Target, a bacterial antibiotic biosynthesis monooxygenase: MIWRRRKEMVAVVAKIRVQEGKMEEALKSMRAFLPHVAQEEGTLLYTVNRDPSDPNLMVVIERYRDHAAFQAHASSPQMAEFFGKAQSFIAAPPELMLLEEIASA

Starting binder, a nanobody: QVQLVESGGGLVQPGRSLRLSCAASGYTYNPPLMAWYRQAPGKQRELVASIFSNGRTFYADSVKGRFTISRDNGKNTVYLQMNSLKPEDTAVYYCNVGFTNYWGQGTQVTVSS

Modelled complex:
């Protein structure tokens, strides 16, 4: 693998703890948000995942072209709308790991 | 250009109160989540309290009953009322707009006799 000069690439793991019994609501809200994410030019990957061993944990795995692309995603009106809905179904503030992508295939 | 400016820190004796403020600017919409974190020397930054735009709050166990987070949505400003301060509350306090990498410069709170 030839290492590319993408030292600015950003990876994110977001852990969203959902209230007991609210996972369907959470998934519905996420699915309503995903079409906007699909249009974000600098968002390279955005997958919504569930831990099979922890039914109330949603994990989002994300890749962005650079830090500016991450900030555009995080600061968007559509993100604000999503988190406005999320107030009704999350059990705790989401946890973020903001990572520098060192290499990829 | 997003800016976060914390204020209200200082040196106080145990048992006293302080009120921290954080003004957020450069947003075109009301931030859905604002939070206070703190970092003591040699320790990891920890969440103290957070507040959603609908008023829902979360507190660290170590501050429950002593600290109150509030916000003024019209000014994009978040506050932290800190009562019954203890030496263990000594830290730099940072405000954050949730899920962004936007942080202020911090405000020092020192609780000692």
């Amino acid at each position: 693998m030839i290492w590319r000069r993408r030292k600015e690439m950003v990876a994110v793991v977001a852990k969203i703890r959902v209230q007991e019994g609210k996972m369907e609501e959470a998934l519905k809200s996420m699915r309503a948000f995903l079409p906007h994410v699909a249009q974000e030019e600098g968002t390279l990957l955005y997958t919504v995942n569930r831990d099979p061993s922890d039914p109330n944990l949603m994990v989002v795995i994300e890749r962005y072209r650079d830090h500016a692309a991450f900030q555009a995603h995080a600061s968007s009106p559509q993100m604000a709308e999503f988190f406005g809905k999320a107030q009704s179904f999350i059990a705790a503030p989401p946890e973020l790991m903001l990572l520098e992508e060192i290499a990829s295939a | 250009q997003v800016q976060l400016v914390e204020s209200g820190g200082g040196l106080v004796q145990p048992g006293r109160s302080l009120r921290l403020s954080c003004a957020a600017s450069g947003y075109t919409y009301n931030p859905p989540l604002m939070a206070w974190y703190r970092q003591a020397p040699g320790k990891q930054r920890e969440l103290v309290a957070s507040i959603f735009s609908n008023g829902r709050t979360f507190y660290a166990d170590s501050v429950k009953g002593r600290f109150t987070i509030s916000r003024d949505n019209g000014k994009n400003t978040v506050y932290l009322q800190m009562n019954s301060l203890k030496p263990e509350d000594t830290a730099v306090y940072y405000c954050n707009v949730g899920f962004t990498n936007y942080w202020g410069q911090g405000t020092q709170v020192t609780v000692s006799s």

The target site is largely nonpolar. It spans a helical region (including Gln71, Ala74, Met79, Phe83 and Gln87), a loop from Ile90 to Pro94, and a strand carrying Leu96 and Leu98. Initially, the binder's CDR1 meets the helical region, CDR2 covers Gln87 and the loop, and CDR3 reaches from the helices to the strand.

Numbering is sequential along each chain, without an antibody scheme. All structures and changes in binding are computed predictions, with no laboratory measurement behind them.

## Design 1

Problem: What do Y27Q, Y29Q, R56L and N101S do to the starting binder?

Solution: Predicted affinity falls. Binder Tyr29 had rested on the target between Ser75 and Ala80, Arg56 had hydrogen-bonded to the backbone of Gln87 and Ile90, and Asn101 had touched Leu98. Leucine cannot supply arginine's bonds, but the variant has no reliable pose to reveal the cause.

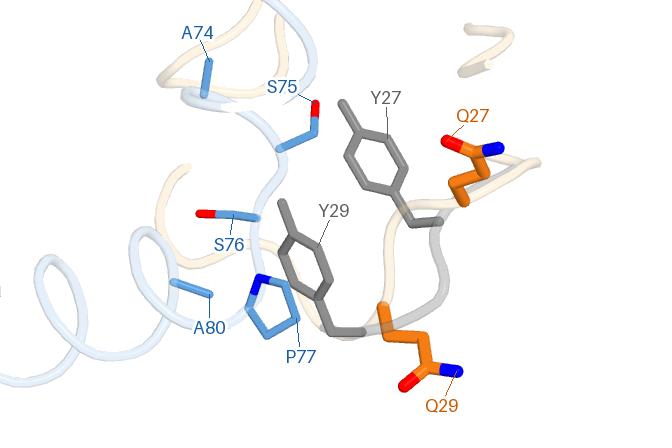
Y29Q and Y27Q overlaid on the earlier pose near target Ser75 and Pro77, with old side chains gray, new ones orange and target residues blue. Here and below, any dashes link polar atoms that lie close in one sampled model; only those that persist from model to model count as bonds in the text.

## Design 2

Problem: How does the binder fare with F52R, F58Y and F99Y?

Solution: It is a poorer predicted binder. The phenylalanines had covered much of the site, including target Ile90, Pro93 and Phe83. Added charge and hydroxyl groups may suit these nonpolar surfaces badly, though the new contacts are uncertain.

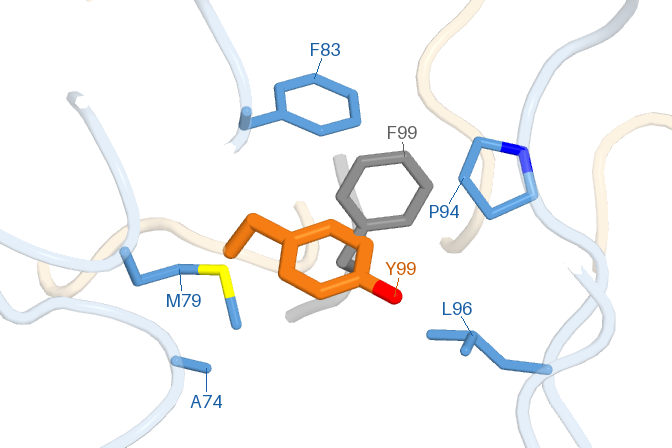
F99Y beside target Met79, Phe83, Pro94 and Leu96.

## Design 3

Problem: What follows from S50G and F52Y in CDR2, with Y102L in CDR3?

Solution: Predicted binding is reduced. In the current lead, binder Ser50 grazes target Pro93, Phe52 lies against Gln87 and Ile90, and Tyr102 meets Gln71. The variant cannot be placed confidently, so which change matters is unclear.

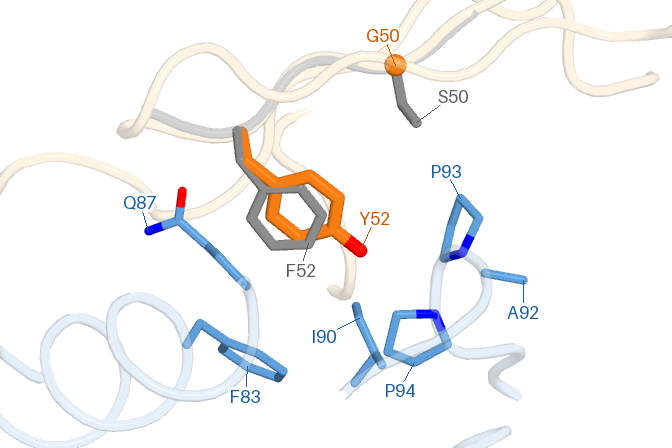
F52Y and S50G overlaid on the earlier pose near target Gln87, Ile90 and Pro93.

## Design 4

Problem: What is the effect of Y29F, P32G, F52D and T100K?

Solution: They are expected to reduce affinity. Binder Pro32 had sat against target Ala80 and Phe83, and Tyr29 had bonded to the Ser75 backbone. Glycine may loosen CDR1, and aspartate would bring charge near target Ile90, but no dependable pose tests either idea.

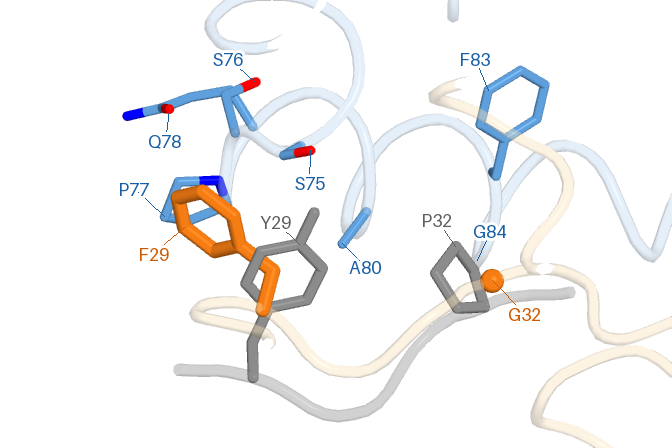
Y29F and P32G overlaid on the earlier pose near target Ser75, Ala80 and Phe83.

## Design 5

Problem: How do Y29Q, S53Y, R56Y and N101H affect the prediction?

Solution: Predicted affinity drops. Binder Ser53 had hydrogen-bonded to target Gln87, and Arg56 to the backbone there and at Ile90. Tyrosine rings may fit that arrangement poorly, although the binding geometry is unresolved and the other mutations could contribute.

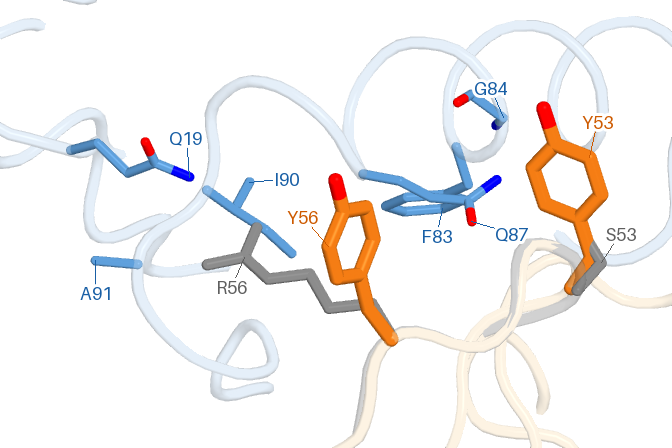
R56Y and S53Y overlaid on the earlier pose near target Gln87 and Ile90.

## Design 6

Problem: What happens when CDR2 takes F52L, N54W, R56G and F58I?

Solution: The result is a poorer predicted binder. The original residues had gripped target Gln87 and the loop from Ile90 to Pro93. Giving up their flat rings and hydrogen bonds together plausibly weakens that grip, though no clear pose emerges.

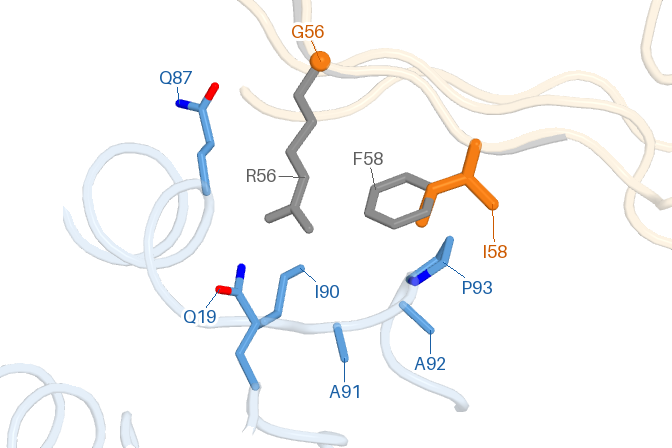
F58I and R56G overlaid on the earlier pose near target Gln87, Ile90 and Pro93.

## Design 7

Problem: What does N54K in CDR2 do alone?

Solution: Predicted binding is essentially unchanged, and the starting binder remains the current lead. Binder Asn54 had hydrogen-bonded to target Gln87 through both side chain and backbone, whereas Lys54 simply leans on it. Those bonds seem to add little, perhaps because water can replace them.

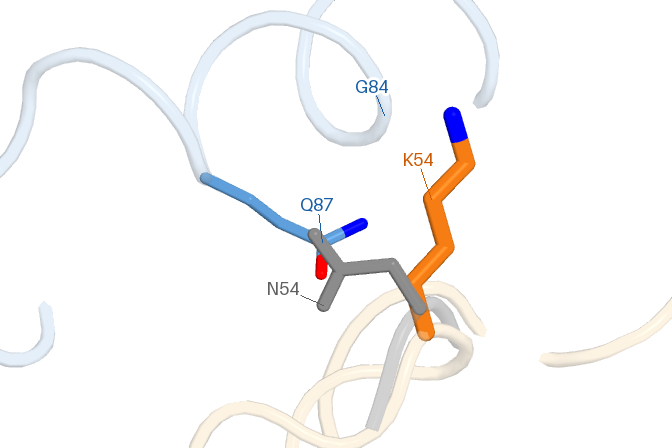
N54K beside target Gly84 and Gln87.

## Design 8

Problem: Where do S53N, F58Y and N101P leave the binder?

Solution: Its predicted affinity falls. Binder Ser53 had bonded to target Gln87, Phe58 had covered Ala91 to Pro93, and Asn101 had touched Leu98. Proline could distort CDR3, or the added hydroxyl could suit the target loop poorly; the modelled placement is too uncertain to tell.

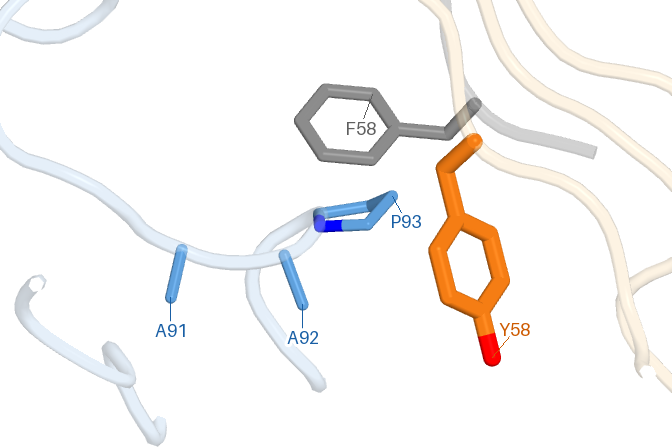
F58Y beside target Ala91, Ala92 and Pro93.

## Design 9

Problem: What comes of combining Y29A, L33F, N54K and T100Q?

Solution: Predicted binding is improved, and this becomes the current lead, with all four mutations carried forward. Binder Ala29 gives up the tyrosine's hydrogen bond and packing around target Ser75, so these are dispensable here. Phe33, like the leucine before it, makes no steady contact.

Binder Lys54 touches target Gly84 and Gln87 and bonds to the latter through its backbone, while Gln100 only brushes Gln71 and Ala74. These contacts do not readily explain the gain, and no single mutation can be credited.

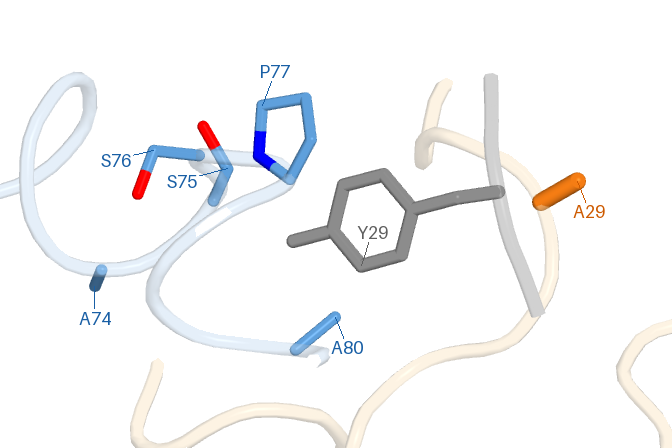
Y29A beside target Ser75, Ser76, Pro77 and Ala80.

## Design 10

Problem: How does the current lead respond to R56E in CDR2?

Solution: Predicted affinity falls sharply. Binder Arg56 had lain against target Gln87 and hydrogen-bonded to the backbone of Gln87 and Ile90. Backbone carbonyl oxygens favor donors and positive charge, and glutamate offers neither. That is a likely cause, though the variant lacks a trustworthy pose.

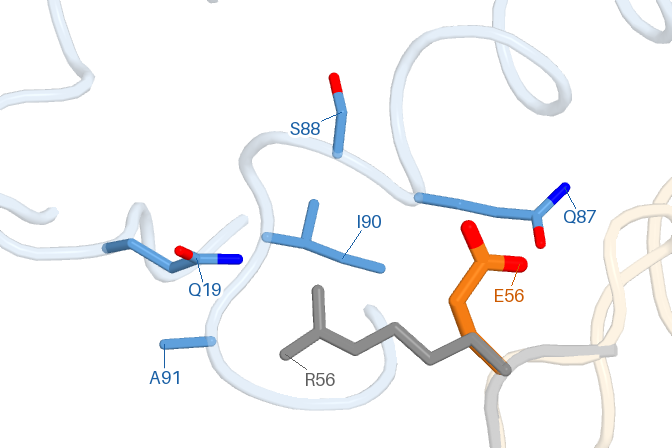
R56E overlaid on the earlier pose near target Gln87, Ser88 and Ile90.

## Design 11

Problem: What does F99V in CDR3 change?

Solution: Predicted affinity rises, and Val99 joins the current lead. Binder Phe99 had contacted target Phe83, Pro94 and Leu96; valine instead nestles against Ala74, Met79 and Phe83. Elsewhere, binder Phe33 now reaches target Phe83 and Pro94, and Ser50 meets Pro93. The smaller side chain may let the surfaces settle closer while keeping this patch nonpolar.

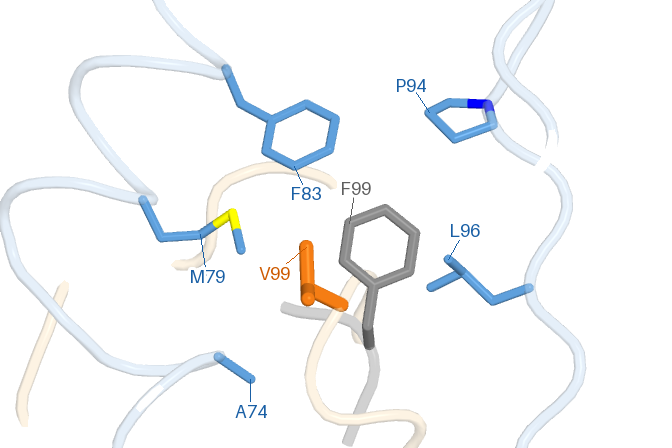
F99V among target Ala74, Met79, Phe83, Pro94 and Leu96.

## Design 12

Problem: What results from R56S, F58W, G98A and V99L?

Solution: Predicted binding is greatly reduced, with no convincing pose. Serine is probably too short to reproduce binder Arg56's bonds. The other mutations add bulk where Phe58 covers the target loop, Gly98 skims Leu96 and Val99 meets Met79 and Phe83, so crowding is also possible.

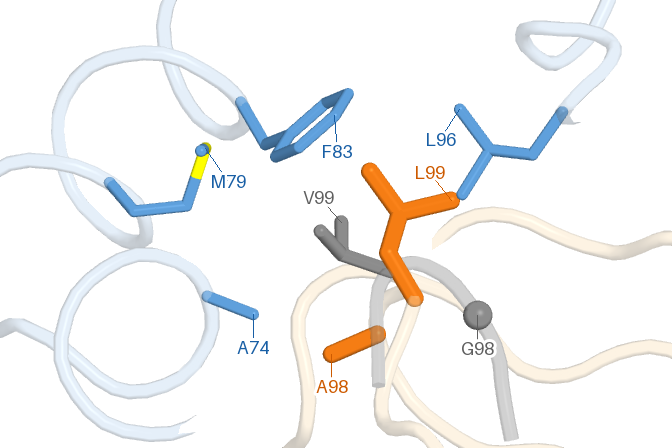
V99L and G98A beside target Ala74, Met79, Phe83 and Leu96.

## Design 13

Problem: How do F52I, S53T and R56G in CDR2 fare?

Solution: They make a far poorer predicted binder. Binder Phe52 had spanned target Gln87, Ile90 and Pro94, with Arg56 bonding alongside and Ser53 hardly engaged. Losing both the ring and the arginine side chain may undo this patch, but the new arrangement is undetermined.

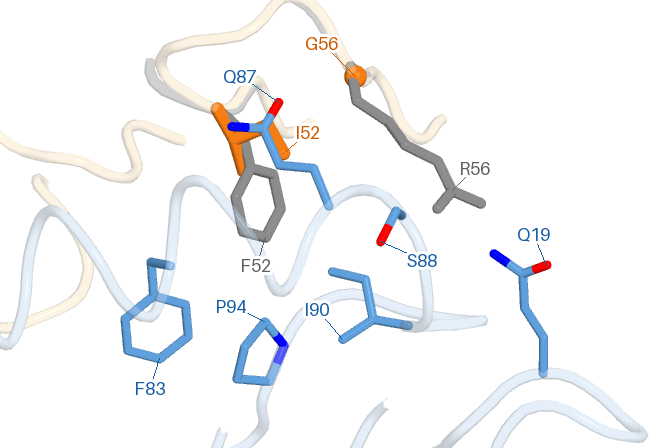
F52I and R56G overlaid on the earlier pose near target Gln87, Ile90 and Pro94.

## Design 14

Problem: What do Y27L, S50T and R56K bring about?

Solution: They are expected to enhance affinity greatly, and all three enter the current lead. Binder Lys56 loses arginine's bonds to the target backbone, keeps its own backbone bond to Gln87, and lies against both Gln87 and Ile90. Thr50 touches target Pro93 as serine did, while position 27 has no steady contact before or after.

Lysine's hydrocarbon stem and threonine's extra methyl group may fit the nonpolar loop better, though their contributions cannot be separated. Arginine's particular hydrogen bonds are evidently not required.

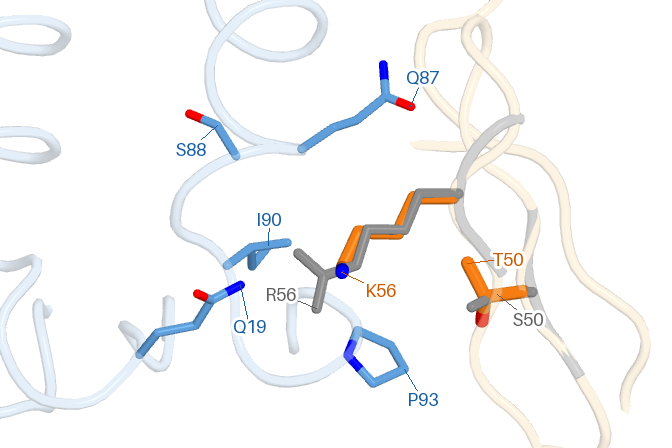
R56K and S50T beside target Gln87, Ile90 and Pro93.

## Design 15

Problem: What is the effect of F52Y on its own?

Solution: Predicted affinity drops steeply. Binder Tyr52 keeps phenylalanine's contacts with target Phe83, Gln87 and Ile90 but loses Pro94. Binder Lys56 also slips off Ile90, while gaining a hydrogen bond to the Gln87 backbone. The added hydroxyl probably disturbs a close nonpolar fit, and the new bond does not compensate.

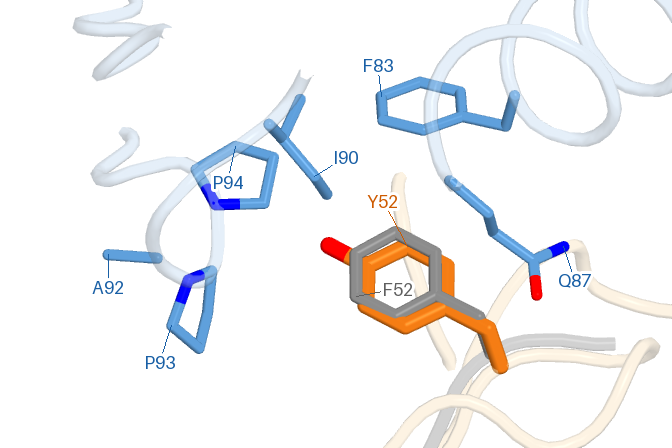
F52Y among target Phe83, Gln87, Ile90 and Pro94.

## Design 16

Problem: What happens with F33W, K54I, V99T and Y102R?

Solution: Predicted binding is much reduced. Binder Phe33 had fitted against target Phe83 and Pro94, Lys54 against Gln87, and Val99 against Ala74, Met79 and Phe83, while Tyr102 had bonded to Gln71. Extra bulk at 33 or polarity at 99 could be responsible, but without a credible pose this is conjecture.

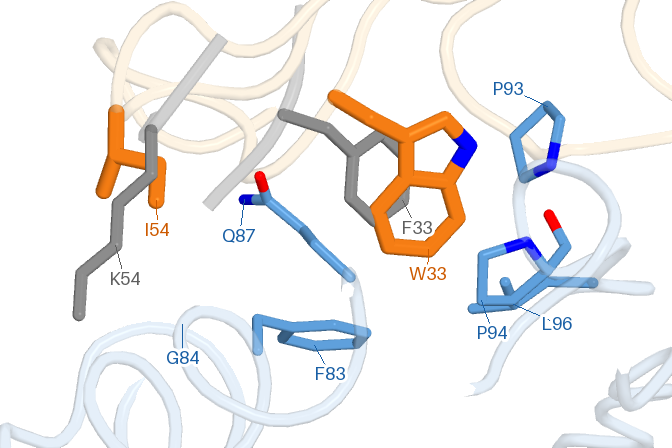
F33W and K54I beside target Phe83, Gln87 and Pro94.

## What this target wants

The best binder overall is design 14, with far higher predicted affinity than the start. It carries Y27L, Y29A, L33F, S50T, N54K, R56K, F99V and T100Q.

Final sequence: QVQLVESGGGLVQPGRSLRLSCAASGLTANPPFMAWYRQAPGKQRELVATIFSKGKTFYADSVKGRFTISRDNGKNTVYLQMNSLKPEDTAVYYCNVGVQNYWGQGTQVTVSS

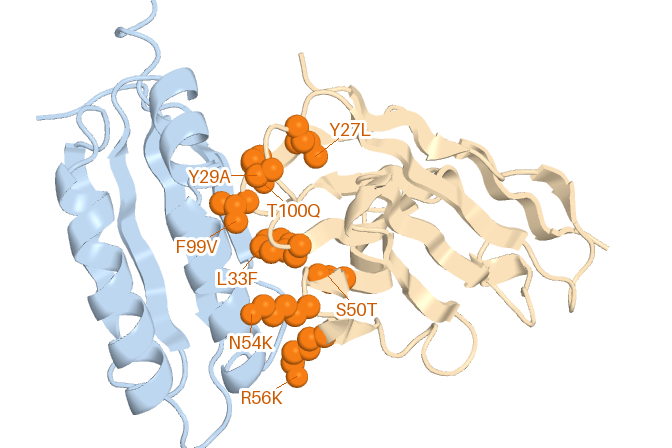
The whole final complex, with the target pale blue, the binder pale orange and side chains that differ from the start as orange spheres.

The predictions favor a closely fitted nonpolar center around target Phe83, formed by binder Pro32, Phe33, Phe52 and Val99. Single mutations give the clearest guidance: phenylalanine is preferred to tyrosine at 52, and compact valine to phenylalanine at 99. Beside this center, binder Thr50, Phe58 and framework Leu47 gather around target Pro93.

At binder position 56, the predictions favor a long, positively charged side chain along target Gln87 and Ile90. Position 54 accepts asparagine or lysine. In CDR3, the Gln100 backbone and Tyr102 hydrogen-bond to target Gln71 and Asn101 covers Leu98, though none of these positions is tested alone.

The clearest things to avoid are negative charge at 56 and an added hydroxyl at 52. Polar side chains at 99 and replacements for Phe58 also look unfavorable in the predictions, with less certainty because they appear only alongside other mutations.